# A helical minibinder on the surface of a polyketide cyclase/dehydrase

The surface that this binder covered on its target, a polyketide cyclase/dehydrase, combined exposed hydrocarbon with abundant positive charge. Helices and their connecting loops presented leucine, valine, isoleucine and phenylalanine side chains among several arginines, and neighboring strands offered backbone groups for hydrogen bonding.

Target sequence: MASAEHEVFIRRDAMAVYLYLMDATNLPHWREAVRSVKLVQGSAGTKGAMYRKMVAGRSGLSIPAELEITQARPGAEIQFRVTSGPSNRSGGYYLSTENDGTRLRYALEARPEGSFSFLDRFGVLNRIAQRRVRAEVSQLDRLKDVLELQTVS

The binder was a chain of 70 residues that formed two helices joined by a loop.

Starting binder sequence: PSAPEIRIEIILLILSIIRIIRALIRTLREGPEGPEESEEATREDIRMLLDTLRRVIRDLREAIEELRRQ

Backbone model:
């Protein structure tokens, strides 16, 4: 099983960061390959909400992925799991107030194709999955930039 | 190793091949999701998958030959 996490400090209050993450239409602003996100079931950003995101494919085609919010605690955390797609993936955003801003941790876990480790001879699928989850959580640096650059003087 | 043990190994090798092929197809269809998934990273993933596929196919051939010697 592949897992990674990344942490940033954002000079915004925790509720502001939370509300930005809660609005999934913001994903394309900081997630490189995400083209669009649509709420398909439930109330936006609440436990049980289901979203469909469209991710860029190699030929210019969009590839759908669906996810469910599994926990939502305003100002503190959002958890989710992927409910469709080729791999099992789950993760969360964890927020805490620190001095004049928010410490935000993004943690992600993935299992290739719902597989067991004994079927991954030589560990190649796990190695690739590990690189990919690290790449995904590192996009948190982009989120920091977006949130800290939204201020207009 | 016994004949039933070799048969089980052959099944596991075939399942591994199927998973590698699925990963190749996914890698060829899906675009990069983050900065580390550039075209160079994609090529490296494909190369690693193809190398692993060759190794597993070799292991499968050897297991089949071992079974036939039983």
């Amino acid at each position: 099983m592949a897992s990674a996490e990344h942490e940033v400090f954002i000079r915004r209050d925790a509720m502001a960061v939370y509300l930005y993450l809660m609005d999934a239409t913001n994903l394309p602003h900081w997630r490189e390959a995400v083209r669009s996100v649509k709420l398909v079931q439930g109330s936006a950003g609440t436990k049980g909400a289901m979203y469909r995101k469209m991710v860029a494919g190699r030929s210019g085609l969009s590839i759908p992925a669906e996810l469910e919010i599994t926990q939502a605690r305003p100002g503190a955390e959002i958890q989710f799991r992927v409910t469709s797609g080729p791999s099992n993936r789950s993760g969360g955003y964890y927020l805490s107030t620190e001095n004049d801003g928010t410490r935000l941790r993004y943690a992600l876990e993935a299992r290739p194709e719902g597989s067991f480790s004994f079927l991954d001879r030589f560990g190649v699928l796990n190695r690739i999955a590990q690189r990919r989850v690290r790449a995904e959580v590192s996009q948190l640096d982009r989120l920091k930039d977006v949130l800290e650059l939204q201020t207009v003087s | 190793p016994s004949a039933p043990e070799i048969r089980i190994e052959i099944i596991l090798l075939i399942l591994s091949i199927i998973r590698i092929i699925r990963a190749l197809i996914r890698t060829l269809r899906e675009g990069p999701e983050g900065p580390e998934e550039s075209e160079e990273a994609t090529r490296e993933d494909i190369r690693m998958l193809l190398d692993t596929l060759r190794r597993v196919i070799r292991d499968l051939r050897e297991a089949i030959e071992e079974l036939r010697r039983q």

All structures described here were computed, and every outcome was a prediction drawn from them rather than a measurement. Each trial made one or two substitutions in the working design, the best variant up to that point, and was judged against it.

## The middle of the two helices

In the first trial, R22→K was predicted to have no appreciable effect on binding. The arginine, in the binder's first helix, had only grazed target E113, and lysine did the same while preserving the positive charge. A hydrogen bond from binder R19 to the backbone of target L119 disappeared without evident cost. The starting sequence remained the working design.

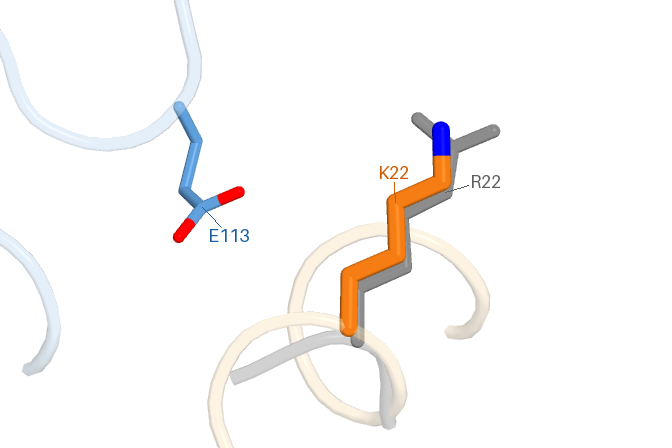
Binder R22→K beside target E113, with the old side chain in gray, the new one in orange and the target in blue. Only one of the repeated predictions is pictured each time, with dashes for its possible hydrogen bonds; the text goes by what most predictions agree on, which may be fewer bonds.

The next trial concerned A23→V + D45→K, and predicted binding worsened greatly. Binder A23, in the first helix, had lain at the fringe of target L125. Binder D45, in the second, had rested against target I128 and formed salt bridges with R131 and R132. The variant could not be placed reliably on the target, so its contacts were unknown. A lysine facing those arginines would plausibly turn attraction into repulsion, but the trial did not separate this from the added bulk of valine. Neither substitution was kept.

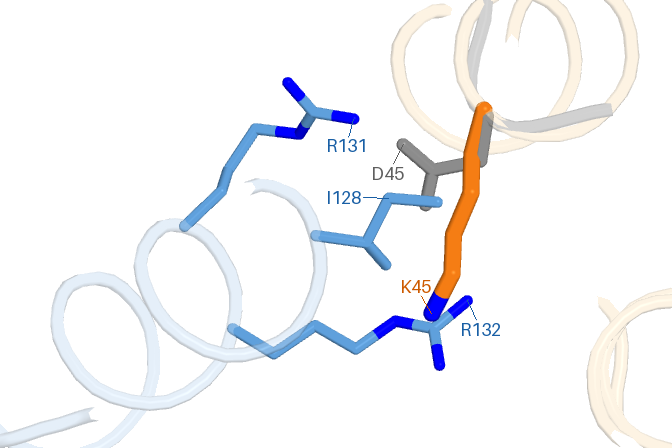
Binder D45→K near target I128, R131 and R132, with the variant superimposed on the earlier design's pose.

## The first helix and the connecting loop

E30→L likely favored complex formation, according to the model. At the end of the binder's first helix, glutamate had touched target I63 and made a backbone hydrogen bond to target R58. Leucine preserved both interactions and also reached target P86, suggesting that a hydrocarbon side chain suited these nonpolar neighbors better than a carboxylate did. Target R132 changed partners as well, releasing binder T27 and engaging binder E33 and the backbone of G31. L30 entered the working design.

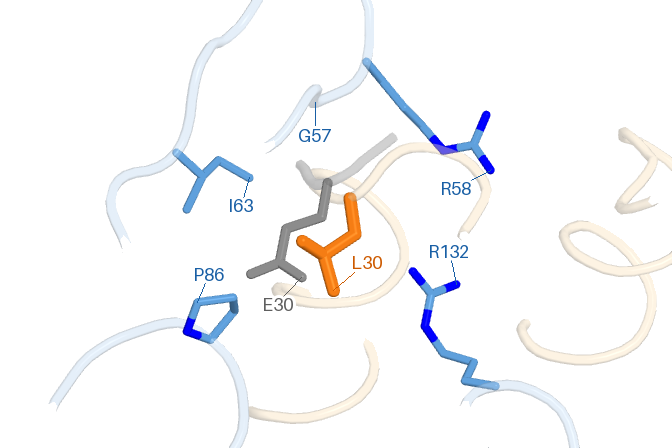
Binder E30→L among target R58, I63, P86 and R132.

For the E37→D variant, predicted affinity stayed level with that of the working design. In the binder's loop, glutamate had paired with target R131 and leaned against A135, whereas the shorter aspartate formed salt bridges with target R131 and R132. Either acid appeared able to serve this basic patch, and E37 was retained.

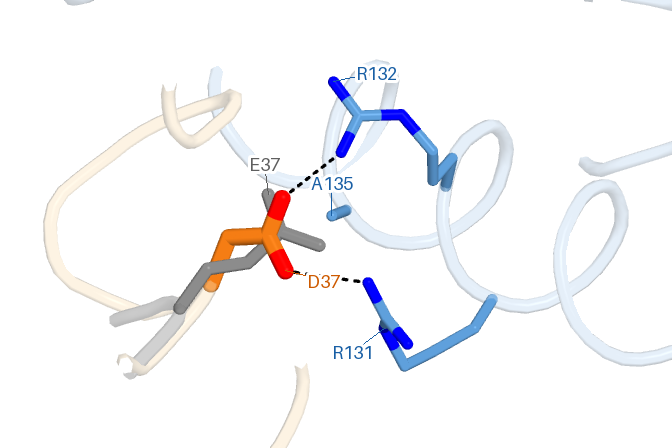
Binder E37→D with target R131, R132 and A135.

After R22→K, now made alongside L30, the binder was expected to match the working design in affinity. The arginine's marginal contact with target E113 gave way to no persistent contact at all. Binder E36 gained a hydrogen bond to target S138, while binder R26 lost a salt bridge to target E113. Position 22 again seemed peripheral, and arginine stayed.

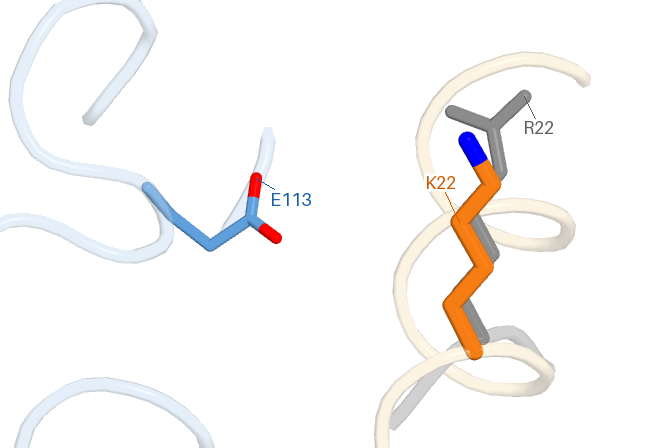
Binder R22→K in the L30 background, near target E113.

With L12→G, modeled binding held steady. This leucine, early in the binder's first helix, had lain against target F118 and L119, whereas glycine only brushed L119. Removing a hydrophobic side chain and placing glycine in a helix are both usually costly, and the contacts did not explain the tolerance. The substitution was not carried forward.

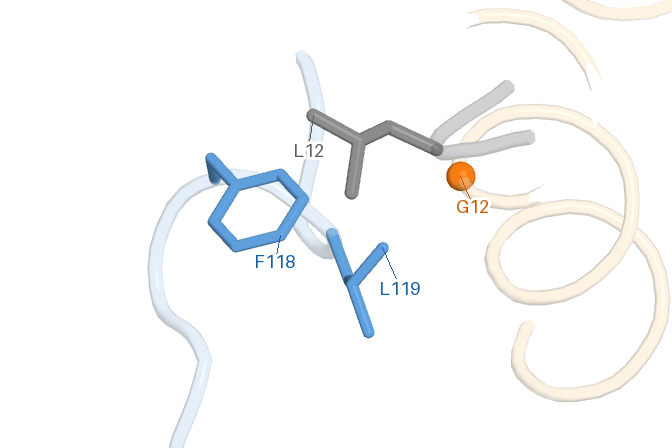
Binder L12→G opposite target F118 and L119.

L30→V weakened predicted binding. Valine kept the backbone hydrogen bond to target R58 and the contact with P86, but no longer reached I63. Binder G31 also lost its bond to target R132, and binder R26 came close to the like charges of target R89 and R132. The shorter, β-branched side chain was probably unable to span the site, and L30 remained.

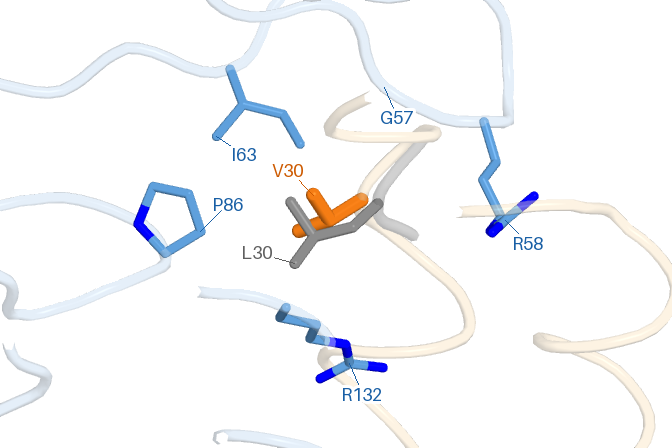
Binder L30→V among target R58, I63, P86 and R132.

## The two ends of the interface

When the substitution was V56→T, computed binding improved. Valine, in the binder's second helix, had rested against target R121. Threonine, nearly the same shape, maintained that contact and added a hydrogen bond to the arginine. Its hydroxyl probably suited this polar neighbor, and the gain came even though binder E9 and L13 lost their respective salt bridge and packing with R121. T56 joined L30 in the working design.

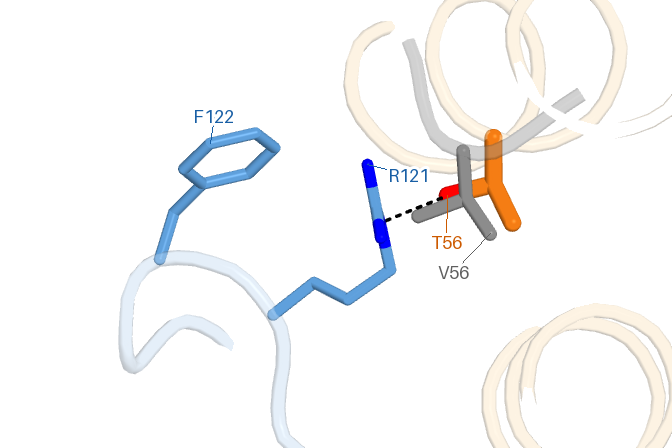
Binder V56→T beside target R121 and F122.

L13→Q + S16→Y was predicted to disfavor complex formation. Both positions lay in the binder's first helix. Glutamine made a hydrogen bond to target R121, which leucine had scarcely reached. Serine had touched R121 and bonded to the backbone of target L119, whereas tyrosine spread across target L119, D120, F122 and L125 and bonded to D120.

Binder E9 recovered its salt bridge with target R121, but binder T56 lost its hold on that residue entirely. The new contacts may have displaced more useful ones, although neither substitution could be blamed alone. The pair was set aside.

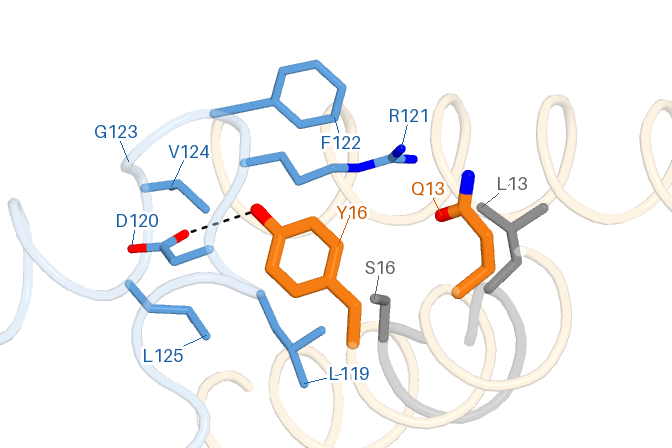
Binder L13→Q + S16→Y against the target segment from L119 to L125.

For the L30→Y variant, predicted affinity fell below that of the working design. The ring touched target V55, I63 and G85 but gave up leucine's contact with P86. Binder G31, E33 and E37 lost their interactions with target R132, and new hydrogen bonds elsewhere evidently did not compensate. Of the residues tried at position 30, only leucine touched both I63 and P86, a plausible reason for its advantage. It stayed in place.

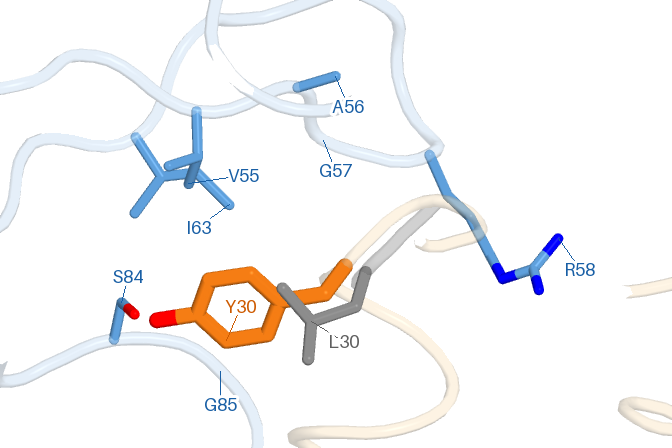
Binder L30→Y among target V55, R58, I63 and G85.

After P35→L + T52→A, the binder showed a computed gain in affinity over the working design. In the loop, proline had contacted target E32 and R142, whereas leucine lay against target R132. In the second helix, alanine preserved threonine's contact with target F122. Binder L13 and T27 regained contact with target R121 and R132, respectively, and a backbone hydrogen bond to target R58 passed from binder L30 to L28.

Replacing proline may have let the loop settle differently, while alanine favors helices and offers a nonpolar surface to an aromatic ring. Their contributions were not separated, and both substitutions were carried forward.

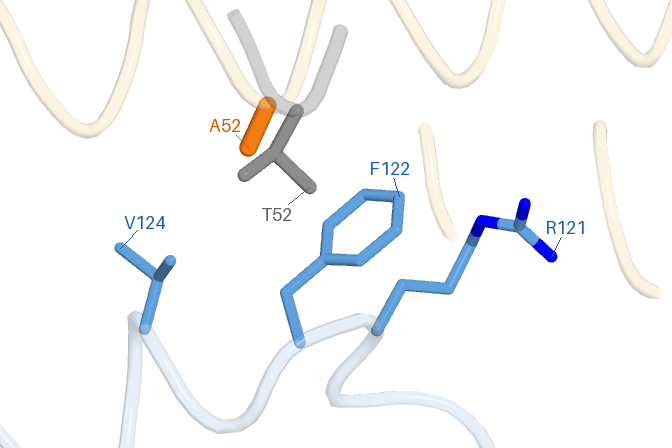
Binder T52→A near target R121, F122 and V124.

## Along the target's strands

With E33→V + T42→E, predicted binding was essentially unchanged. In the binder's loop, valine kept the contact with target A56 but forfeited a salt bridge to target R35. In the second helix, glutamate formed a salt bridge with target R58, which threonine had only skimmed. The loss and gain may have offset each other, or both may have mattered little. The pair was not adopted.

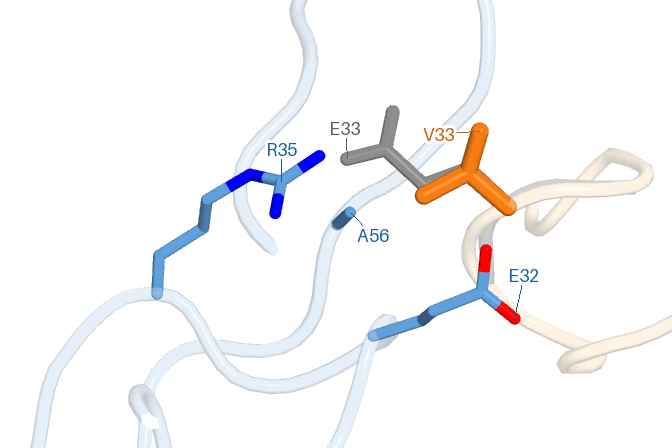
Binder E33→V with target E32, R35 and A56.

R29→K had no clear effect on modeled binding. Near the end of the binder's first helix, both residues touched target I63 and shared a main-chain hydrogen bond with the backbone of target R58, an interaction that requires no particular side chain. Binder R26 gained a salt bridge to target E113 as binder E37 lost one to target R131. R29 was retained.

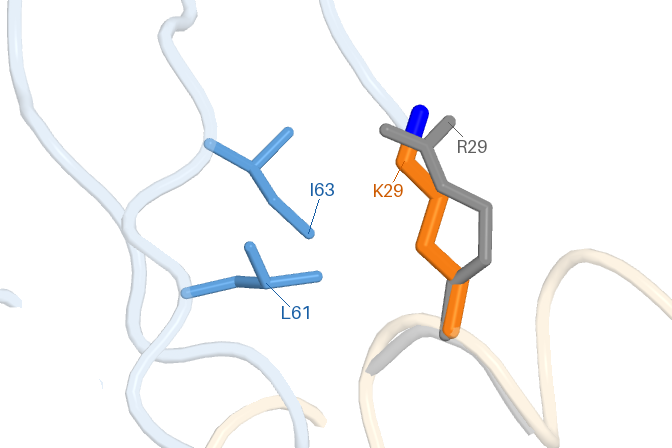
Binder R29→K beside target L61 and I63.

The neighboring substitution, L28→W, came next, and predicted binding held. Tryptophan preserved leucine's backbone hydrogen bond to target R58 and also settled against that arginine. Aromatic rings often associate favorably with arginine, but here the added contact brought no evident benefit, and L28 remained.

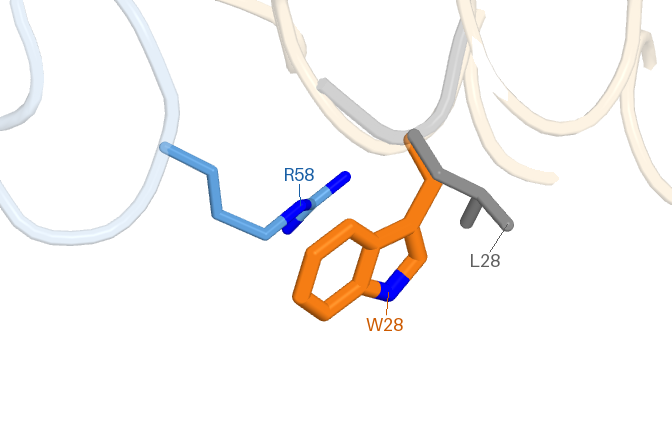
Binder L28→W next to target R58.

E33→R likely left complex formation unaffected in the model. The salt bridge from the binder's loop to target R35 became a close approach of like charges. The arginine nevertheless kept the contact with target A56, lay against target E32 and bonded to its backbone. Adjacent acidic and basic target residues perhaps allowed either charge here. The working design kept E33.

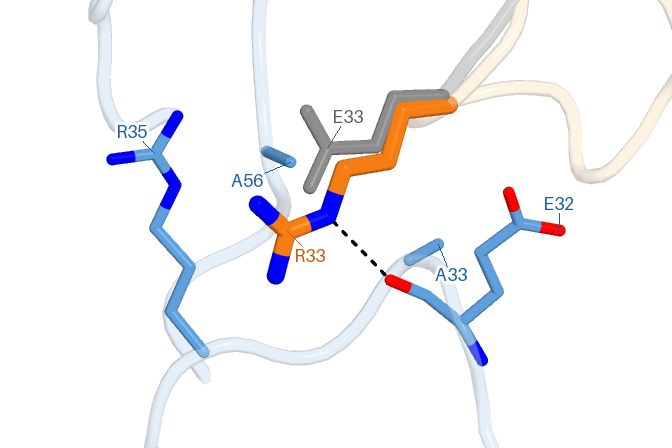
Binder E33→R among target E32, A33, R35 and A56.

## The helical faces and the target's arginines

For the D45→V variant, predicted affinity fell far below that of the working design. Aspartate had contacted target I128 while bridging R131 and R132, and with valine no dependable bound arrangement emerged. Valine could in principle have suited the isoleucine, but it offered the arginines no countercharge. This single substitution showed the importance of binder D45, most plausibly through its salt bridges, in agreement with the earlier variant containing K45. Aspartate was kept.

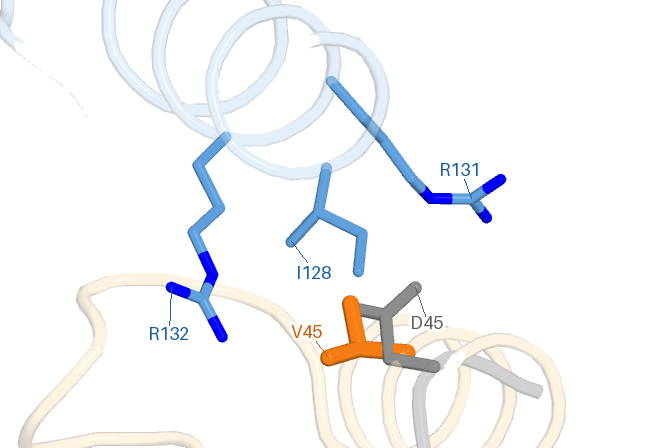
Binder D45→V with target I128, R131 and R132.

After L13→F, the binder was expected to equal the working design in affinity. Leucine and phenylalanine both met target R121 from the binder's first helix, and the larger ring found no additional partner. L13 stayed.

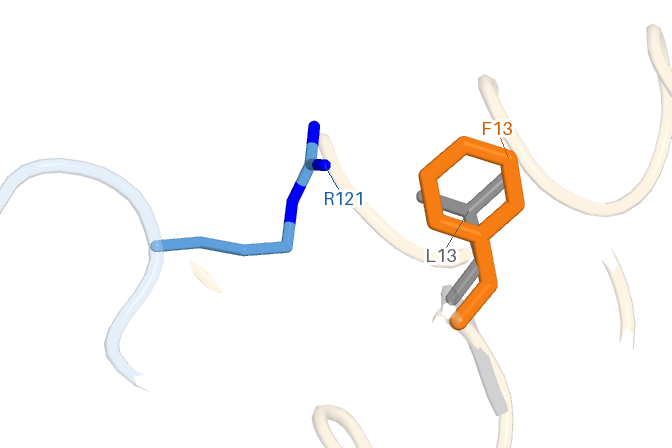
Binder L13→F beside target R121.

With L28→Q, computed binding held steady. Glutamine made the same backbone hydrogen bond to target R58 as leucine had. Aliphatic, aromatic and polar residues had thus fared alike, suggesting that binder position 28 contributed mainly through its main chain. The working design was unchanged.

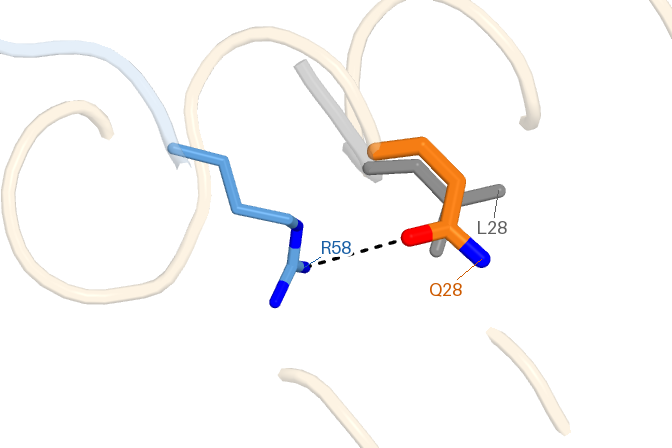
Binder L28→Q next to target R58.

## The interface as a whole

The best design overall carried E30→L + P35→L + T52→A + V56→T. Its predicted binding was far better than that of the starting design, and its interface was modeled with confidence.

Final binder sequence: PSAPEIRIEIILLILSIIRIIRALIRTLRLGPEGLEESEEATREDIRMLLDALRRTIRDLREAIEELRRQ

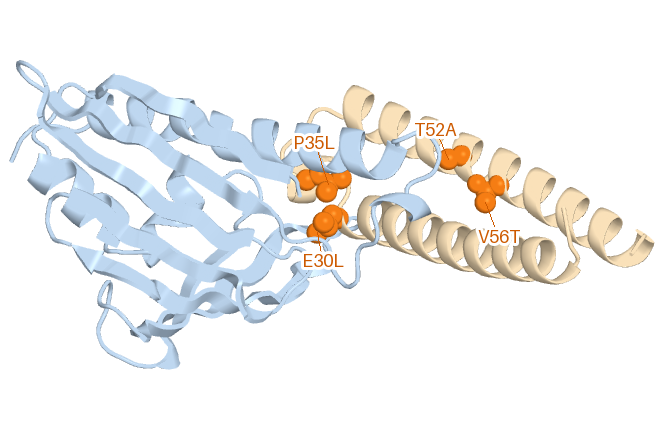
The whole final complex, with the target in pale blue, the binder in pale orange and the side chains that differ from the start as orange spheres.

The predictions favored, above all, an aspartate at binder position 45, facing target R131 and R132. They also favored leucine at position 30, where it spanned target I63 and P86, and a small hydrogen-bonding side chain, threonine, at position 56 beside target R121. Binder L35 and A52, both nonpolar and lying against target R132 and F122, were favored as a pair. Binder positions 12, 22, 28, 29, 33 and 37 tolerated the replacements tried, and position 13 accepted phenylalanine.

The changes to avoid, on these predictions, were loss of the acid at position 45, an acidic, shorter or bulky aromatic residue at position 30, and the combination of Q13 with Y16. Additional contacts alone were a poor guide, since the modeled target rewarded the appropriate charge and shape at a few positions and was indifferent to extra bulk at others.